# Shaping a minibinder for a GreA/GreB domain

The target is a protein from Candidatus Falkowbacteria that contains a transcription elongation factor GreA/GreB C-terminal domain. The site is an acidic surface of strands and loops, and the binder, 88 residues long, meets it with helices 1 and 4.

Target sequence: MNLIEEKEKLIEQLSAILDSKEKEAKKNSKIAQNMANEAEGAMISRYDTFKEEGQYLAGGLKKRHEEIKSQIMVFNKIKNTSLKVNEKVELFSIVNVEFNDGTIEQYFICLVLSGEKVNGKTIISLNTPLGKLLLGKKEGDEFVLKIQNKVREGEIVEIK

Starting binder: PSAAEIRMQLNFLYRRVFRRLKGLPELQRRIQRLHNQFNRGEISSLEFAERATAFIEEVLREAKGINYEQMRVLLEKARLIRDIIRAQ

The two are predicted to dock like this:
Amino acid sequence: MNLIEEKEKLIEQLSAILDSKEKEAKKNSKIAQNMANEAEGAMISRYDTFKEEGQYLAGGLKKRHEEIKSQIMVFNKIKNTSLKVNEKVELFSIVNVEFNDGTIEQYFICLVLSGEKVNGKTIISLNTPLGKLLLGKKEGDEFVLKIQNKVREGEIVEIK
Amino acid sequence: PSAAEIRMQLNFLYRRVFRRLKGLPELQRRIQRLHNQFNRGEISSLEFAERATAFIEEVLREAKGINYEQMRVLLEKARLIRDIIRAQ
């Protein structure tokens, strides 16, 4: 399988992951809303927080669902972008990095599903700290990643 | 920094220098032999840092077909590591 075919497969897999996440989030949001509605219809004392907890949970799950729908909208705008072998870190680059401790990580650069792992690659969205740090860099460029007071030095070993 | 951290930084420096010499096998072999001496304990961290720094300086003066900007970044890193070791 050549590199363009590998990227096409990754994009197809990301689409399937987004669709699955949307279905699950929609289902969870609907279940939580139905439970909140049933609690509202019951006679409940003024000291019973069950209704308020149910409405808070339902609100959070609805927000989760809307976030996933937003990611799907973003992904639909970019998924048909012409694919190429990239020479810099940009949308749909595959990026191999080495950290100073010898750890090797492989990234697929996207705008959605940051942190998801697919085919041994970690999805890195360009709107995350790591994505912003890597954007536009080339093979051999250094970067310093600060996360939770930890510092990791790295180098871009390969971009495809 | 601990001795282990210094060793980690020197190994990382080596791997980066080695990659920048792709297509220049004579230069790759030179730094690899030096790094092997370091790994086997035949030379100290300080001696490796000093000789690696001098090697990178030579590469920048004389080699063709390398990314000079990236190699210059590695020179500054090598000098920093060397100076840290010297201060201990």

The site spans the target's Glu98 to Gly102, Glu139 to Glu142, Glu153 to Glu155, and Val157. Every lower-numbered residue below belongs to the binder. All structures and outcomes here are computed predictions, untested by experiment.

Each variant is compared with the working design, the best binder up to that point.

## 1. Arg15→Gln

Imagine a binder that differs from the starting design only by Arg15→Gln, in helix 1. How would its affinity compare?

Prediction: It is lower.

Arg15 packs against the target's Glu98, forms a salt bridge with it and hydrogen-bonds to the backbone of Asn100. Neutral glutamine cannot make that bridge, a likely reason for the loss, though the variant has no reliable pose to inspect.

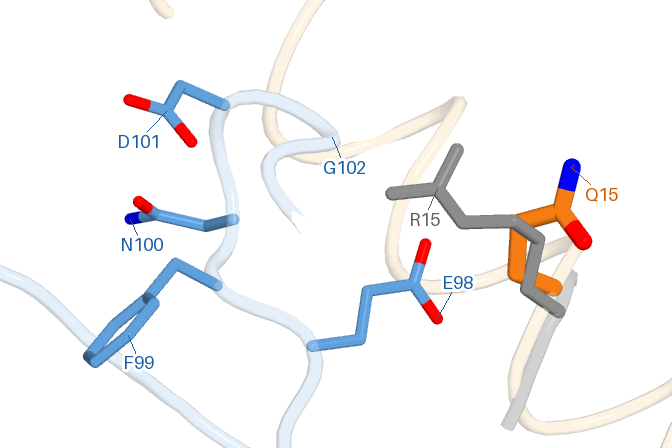
Arg15→Gln near target residues Glu98 to Gly102, with the old side chain gray, the new one orange and the target's residues blue. In every panel, a dashed line is a polar contact in that particular model; the text goes by what most predictions agree on, which may be fewer bonds.

## 2. Arg20→Glu

True or false: Arg20→Glu, in helix 1, weakens binding?

Prediction: True, it becomes much weaker.

Arg20 rests on the target's Gly140, hydrogen-bonds to its backbone and pairs with Glu155. With glutamate, the binder's placement becomes uncertain. The reversed charge probably repels this acidic patch.

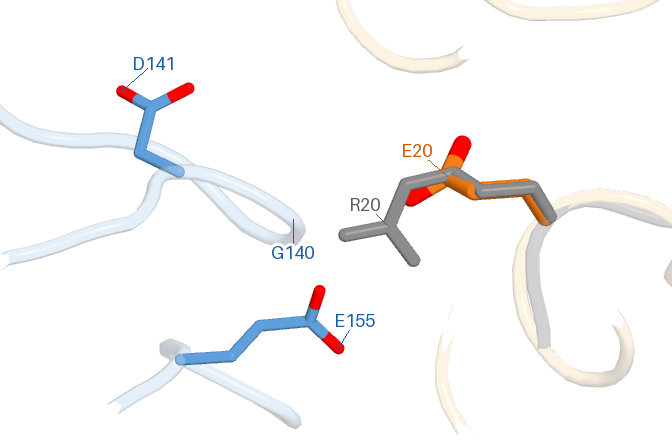
Arg20→Glu, laid onto the earlier design's pose, near the target's Gly140, Asp141 and Glu155.

## 3. Gln70→Met

How does Gln70→Met, in helix 4, compare with the working design in affinity?

Prediction: The two match closely, so Gln70 stays.

Gln70 hydrogen-bonds to the backbone of the target's Glu139 and packs against Gly140. Methionine keeps only the packing. Elsewhere, Arg20 stops resting on Gly140 and the binder's Lys77 loses its salt bridge to Glu153. A long, neutral side chain that reaches Gly140 may be enough here.

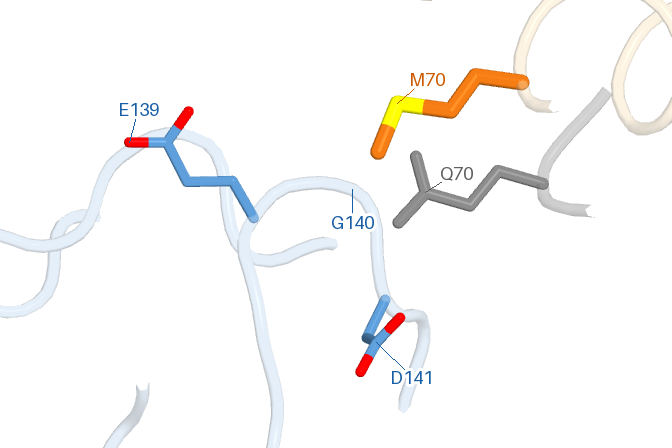
Gln70→Met beside the target's Glu139, Gly140 and Asp141.

## 4. Gln70→Thr

Suppose the only difference is Gln70→Thr. What happens to affinity?

Prediction: It drops.

Threonine makes no lasting contact with the target, and Arg20 again loses its packing on Gly140. Unlike glutamine and methionine, this branched side chain seems too short to reach the loop.

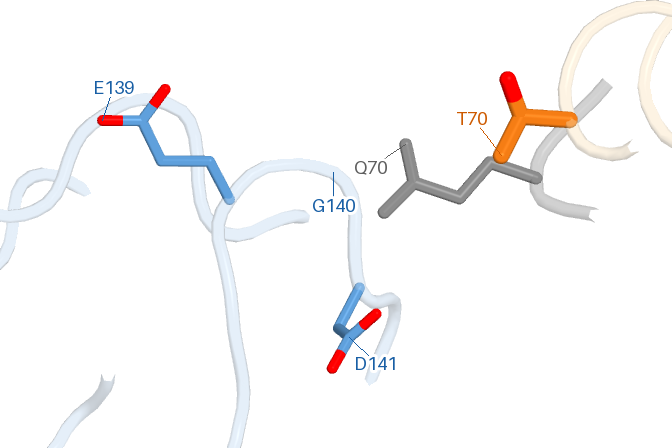
Gln70→Thr beside the target's Glu139, Gly140 and Asp141.

## 5. Arg20→Ala

True or false: Arg20→Ala makes a weaker binder?

Prediction: False, binding barely shifts, and Arg20 is retained.

Alanine gives up all of the arginine's contacts, and Gln70 loses its hydrogen bond to the target's Glu139. However, the binder's Arg16 gains a salt bridge to Glu155, which may compensate. Removing the charge is tolerated here far better than reversing it.

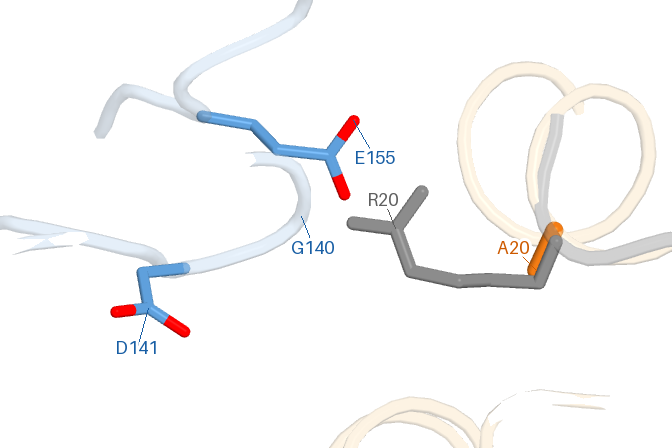
Arg20→Ala near the target's Gly140, Asp141 and Glu155.

## 6. Leu21→Phe

Where does Leu21→Phe, in helix 1, stand against the working design?

Prediction: It binds more strongly, and Phe21 is carried forward.

Neither side chain holds a contact with the target, and the only interface change is that Arg20 stops packing on Gly140. The contacts do not explain the gain. The larger ring might alter packing within the binder.

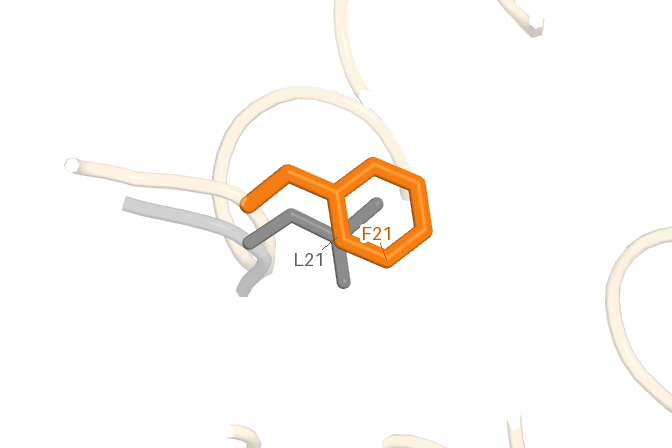
Leu21→Phe, with no target residue close enough to be drawn.

## 7. Gln9→Glu

Picture the working design with Gln9→Glu in helix 1. Is its affinity higher, lower or comparable?

Prediction: It is higher, and Glu9 joins Phe21 in the working design.

Gln9 only grazes the target's Asn100 and Glu153. Glutamate forms a hydrogen bond with Asn100, whose amide can donate to a carboxylate. That bond appears to outweigh the cost of a negative charge close to Glu153.

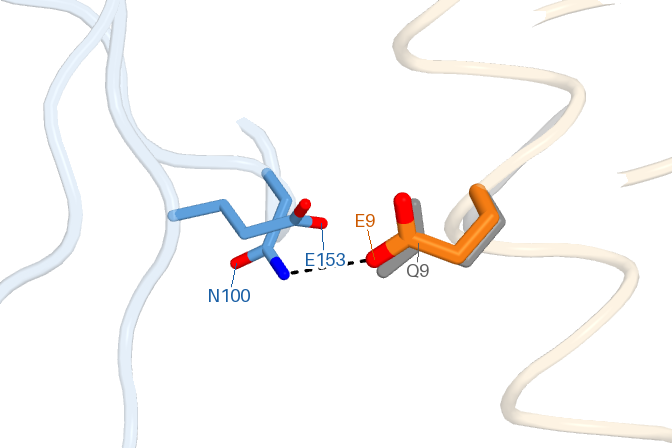
Gln9→Glu near the target's Asn100 and Glu153.

## 8. Arg20→Leu

True or false: Arg20→Leu weakens binding?

Prediction: True, it becomes weaker.

Leucine loses the hydrogen bond to the target's Gly140 and the salt bridge to Glu155, making no contacts of its own. Arg16 bridges to Glu155 and Lys77 to Glu153, yet the variant still trails. Alanine was tolerated in an earlier design, so lost contacts may not be the whole story: a bulky nonpolar group may suit this polar spot poorly.

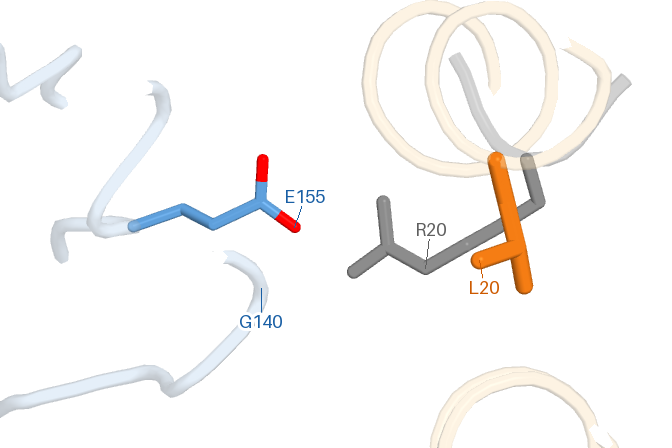
Arg20→Leu near the target's Gly140 and Glu155.

## 9. Arg20→Lys

How does Arg20→Lys measure up in affinity?

Prediction: It outperforms the working design, and Lys20 is adopted alongside Glu9 and Phe21.

Lysine keeps both the hydrogen bond to the target's Gly140 backbone and the salt bridge to Glu155, and it restores packing on Gly140. Arg16 now also packs against Glu142, and Gln70 adds a hydrogen bond to Asp141. A slimmer positive group may let these neighbors settle closer to the target.

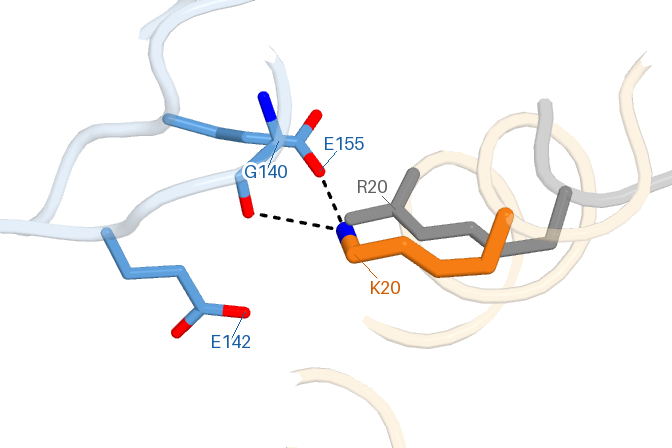
Arg20→Lys near the target's Gly140, Glu142 and Glu155.

## 10. Met8→Thr

Imagine changing only Met8→Thr, in helix 1. How would affinity compare?

Prediction: It is lower.

Met8 lies against the target's Asn100 and Asp101, whereas threonine merely brushes Asn100. The binder's Phe12 also loses its packing on Glu155. The shorter side chain probably leaves this end of the helix less well supported.

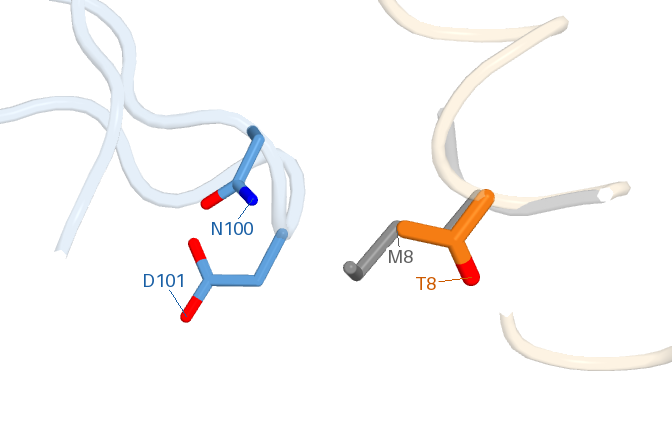
Met8→Thr near the target's Asn100 and Asp101.

## 11. Glu9→Tyr

True or false: Glu9→Tyr makes a weaker binder?

Prediction: True, and by a wide margin.

Tyrosine removes the like charge near the target's Glu153, but it hardly reaches Asn100 and makes no hydrogen bond there. Arg15 also loses its bond to the Asn100 backbone, and Phe12 its contact with Glu155. The bulky ring may unsettle this stretch of helix 1.

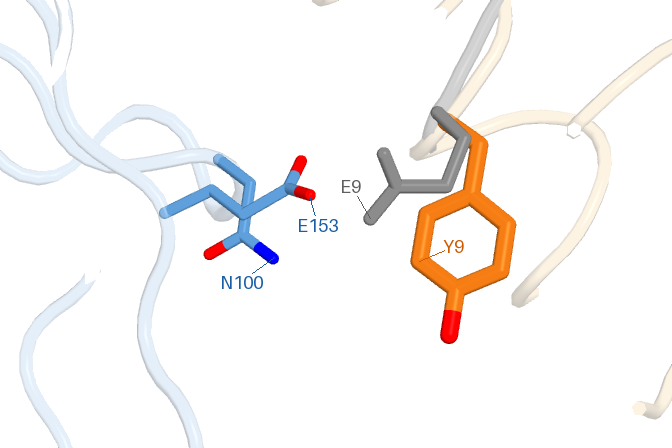
Glu9→Tyr near the target's Asn100 and Glu153.

## 12. Ile31→Val

How does Ile31→Val, in helix 2, compare with the working design?

Prediction: Affinity is about the same, so Ile31 stays.

Neither residue engages the target. Phe12 loses its packing on the target's Glu155, with little apparent cost. Trimming one carbon away from the interface seems harmless.

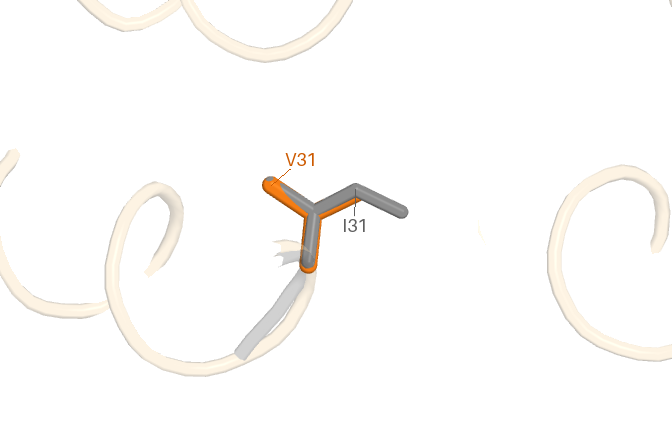
Ile31→Val, with no target residue close enough to be drawn.

## 13. Gln70→Ser

Suppose the working design carries Gln70→Ser. What happens to affinity?

Prediction: It falls sharply.

Gln70 now hydrogen-bonds to both the target's Asp141 and the Glu139 backbone, besides packing on Gly140. Serine keeps none of this, and Lys20 also stops packing on Gly140. As with threonine, insufficient reach is the likely problem.

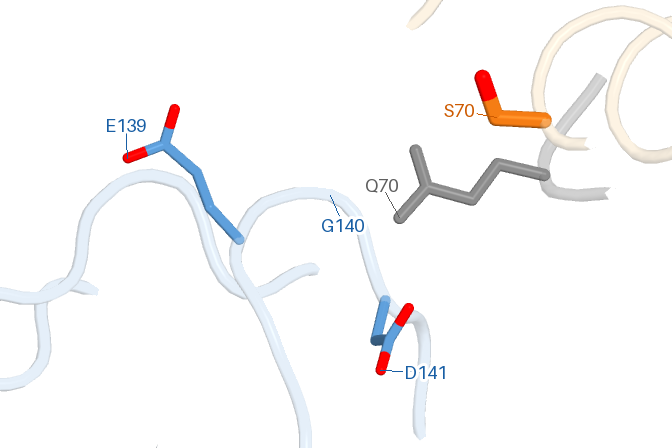
Gln70→Ser beside the target's Glu139, Gly140 and Asp141.

## 14. Leu74→Lys

True or false: Leu74→Lys, in helix 4, weakens binding?

Prediction: True, it becomes far weaker.

Leu74 barely meets the target's Glu142, while lysine forms salt bridges with both Glu142 and Glu155. Yet Lys20 loses its own bridge to Glu155, along with its hydrogen bond and packing at Gly140. The two lysines may compete for one acidic patch, so new salt bridges need to be weighed against the contacts they displace.

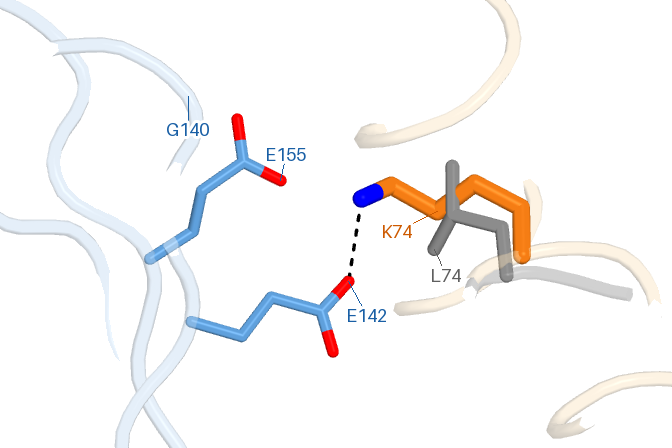
Leu74→Lys near the target's Gly140, Glu142 and Glu155.

## 15. Met8→Leu

Where does Met8→Leu stand in affinity?

Prediction: It falls short of the working design.

Like threonine, leucine leaves the target's Asp101 and only skims Asn100. Phe12 loses its contact with Glu155, and Arg15 its bond to the Asn100 backbone. Being nonpolar is apparently not enough, and methionine's unbranched length may be what counts.

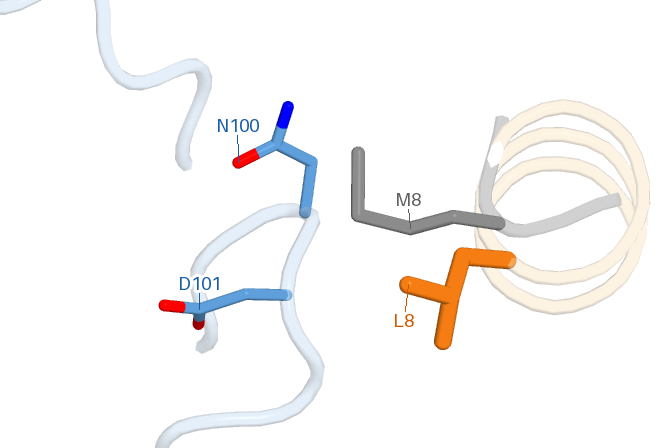
Met8→Leu near the target's Asn100 and Asp101.

## 16. Gln70→Glu

Imagine that Gln70→Glu is the sole replacement. How would affinity compare?

Prediction: It is much lower.

Glutamate holds none of glutamine's contacts, and Lys20 loses its packing on the target's Gly140. The two side chains are nearly the same size, which points to charge: a carboxylate cannot donate hydrogen bonds and is probably repelled by Glu139 and Asp141.

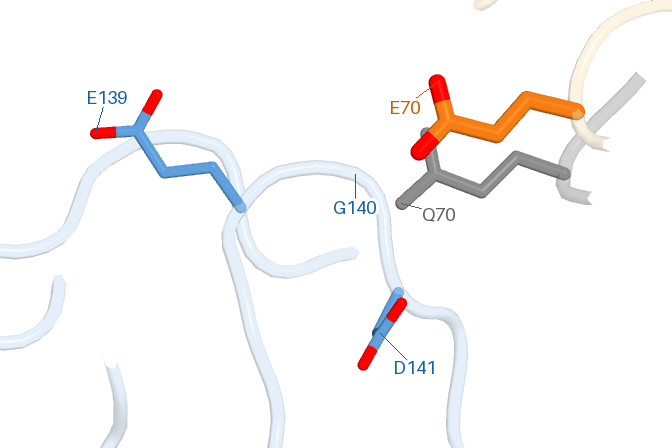
Gln70→Glu beside the target's Glu139, Gly140 and Asp141.

## 17. Phe12→His

True or false: Phe12→His, in helix 1, makes a weaker binder?

Prediction: True, it becomes considerably weaker.

Phe12 spans the target's Phe99, Asn100, Glu153, Gly154 and Glu155. With histidine, no dependable pose emerges. The smaller, more polar ring probably cannot cover this surface as well.

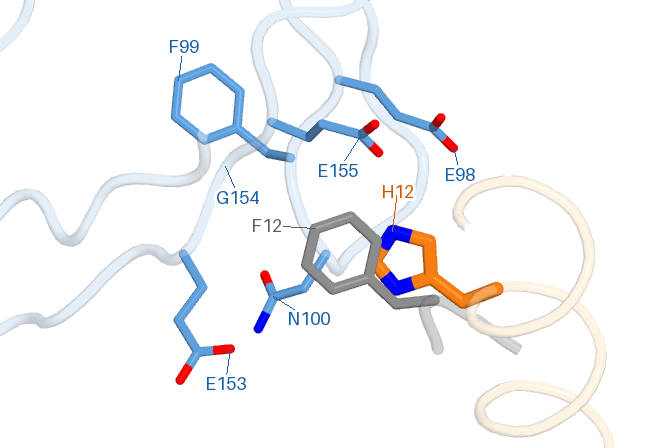
Phe12→His near the target's Glu98 to Asn100 and Glu153 to Glu155.

## The final design

The best design is Gln9→Glu + Arg20→Lys + Leu21→Phe. It is predicted to bind far better than the starting design, with a confidently modelled interface.

Final binder: PSAAEIRMELNFLYRRVFRKFKGLPELQRRIQRLHNQFNRGEISSLEFAERATAFIEEVLREAKGINYEQMRVLLEKARLIRDIIRAQ

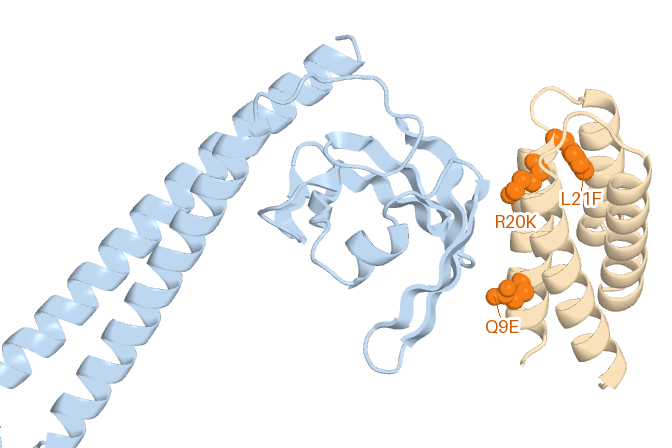
The final complex, with the target pale blue, the binder pale orange and the side chains that differ from the start as orange spheres.

## What this target wants

The predictions favor a helix 1 that lays a nonpolar aromatic ring, Phe12, across the target's strands, with positive side chains alongside. Arg15 pairs with the target's Glu98, Arg16 with Glu142, Arg19 with Glu98 and Glu155, and Lys20 with Glu155. Beyond that helix, Lys22 pairs with Glu139, and Lys77 with Glu142 and Glu153. Of these positive residues, only those at 15 and 20 were varied.

The target's Asn100 loop suits a long, flexible Met8 and a hydrogen-bond acceptor, Glu9. Its Gly140 loop suits a long, neutral side chain at binder position 70, such as glutamine. Phe21 is favored without touching the target.

The predictions argue against negative charge at binder positions 20 and 70, short side chains at 70, and leucine at 20. They also disfavor threonine or leucine at 8, tyrosine at 9, histidine at 12, loss of the charge at 15, and a lysine at 74 that displaces the contacts of Lys20.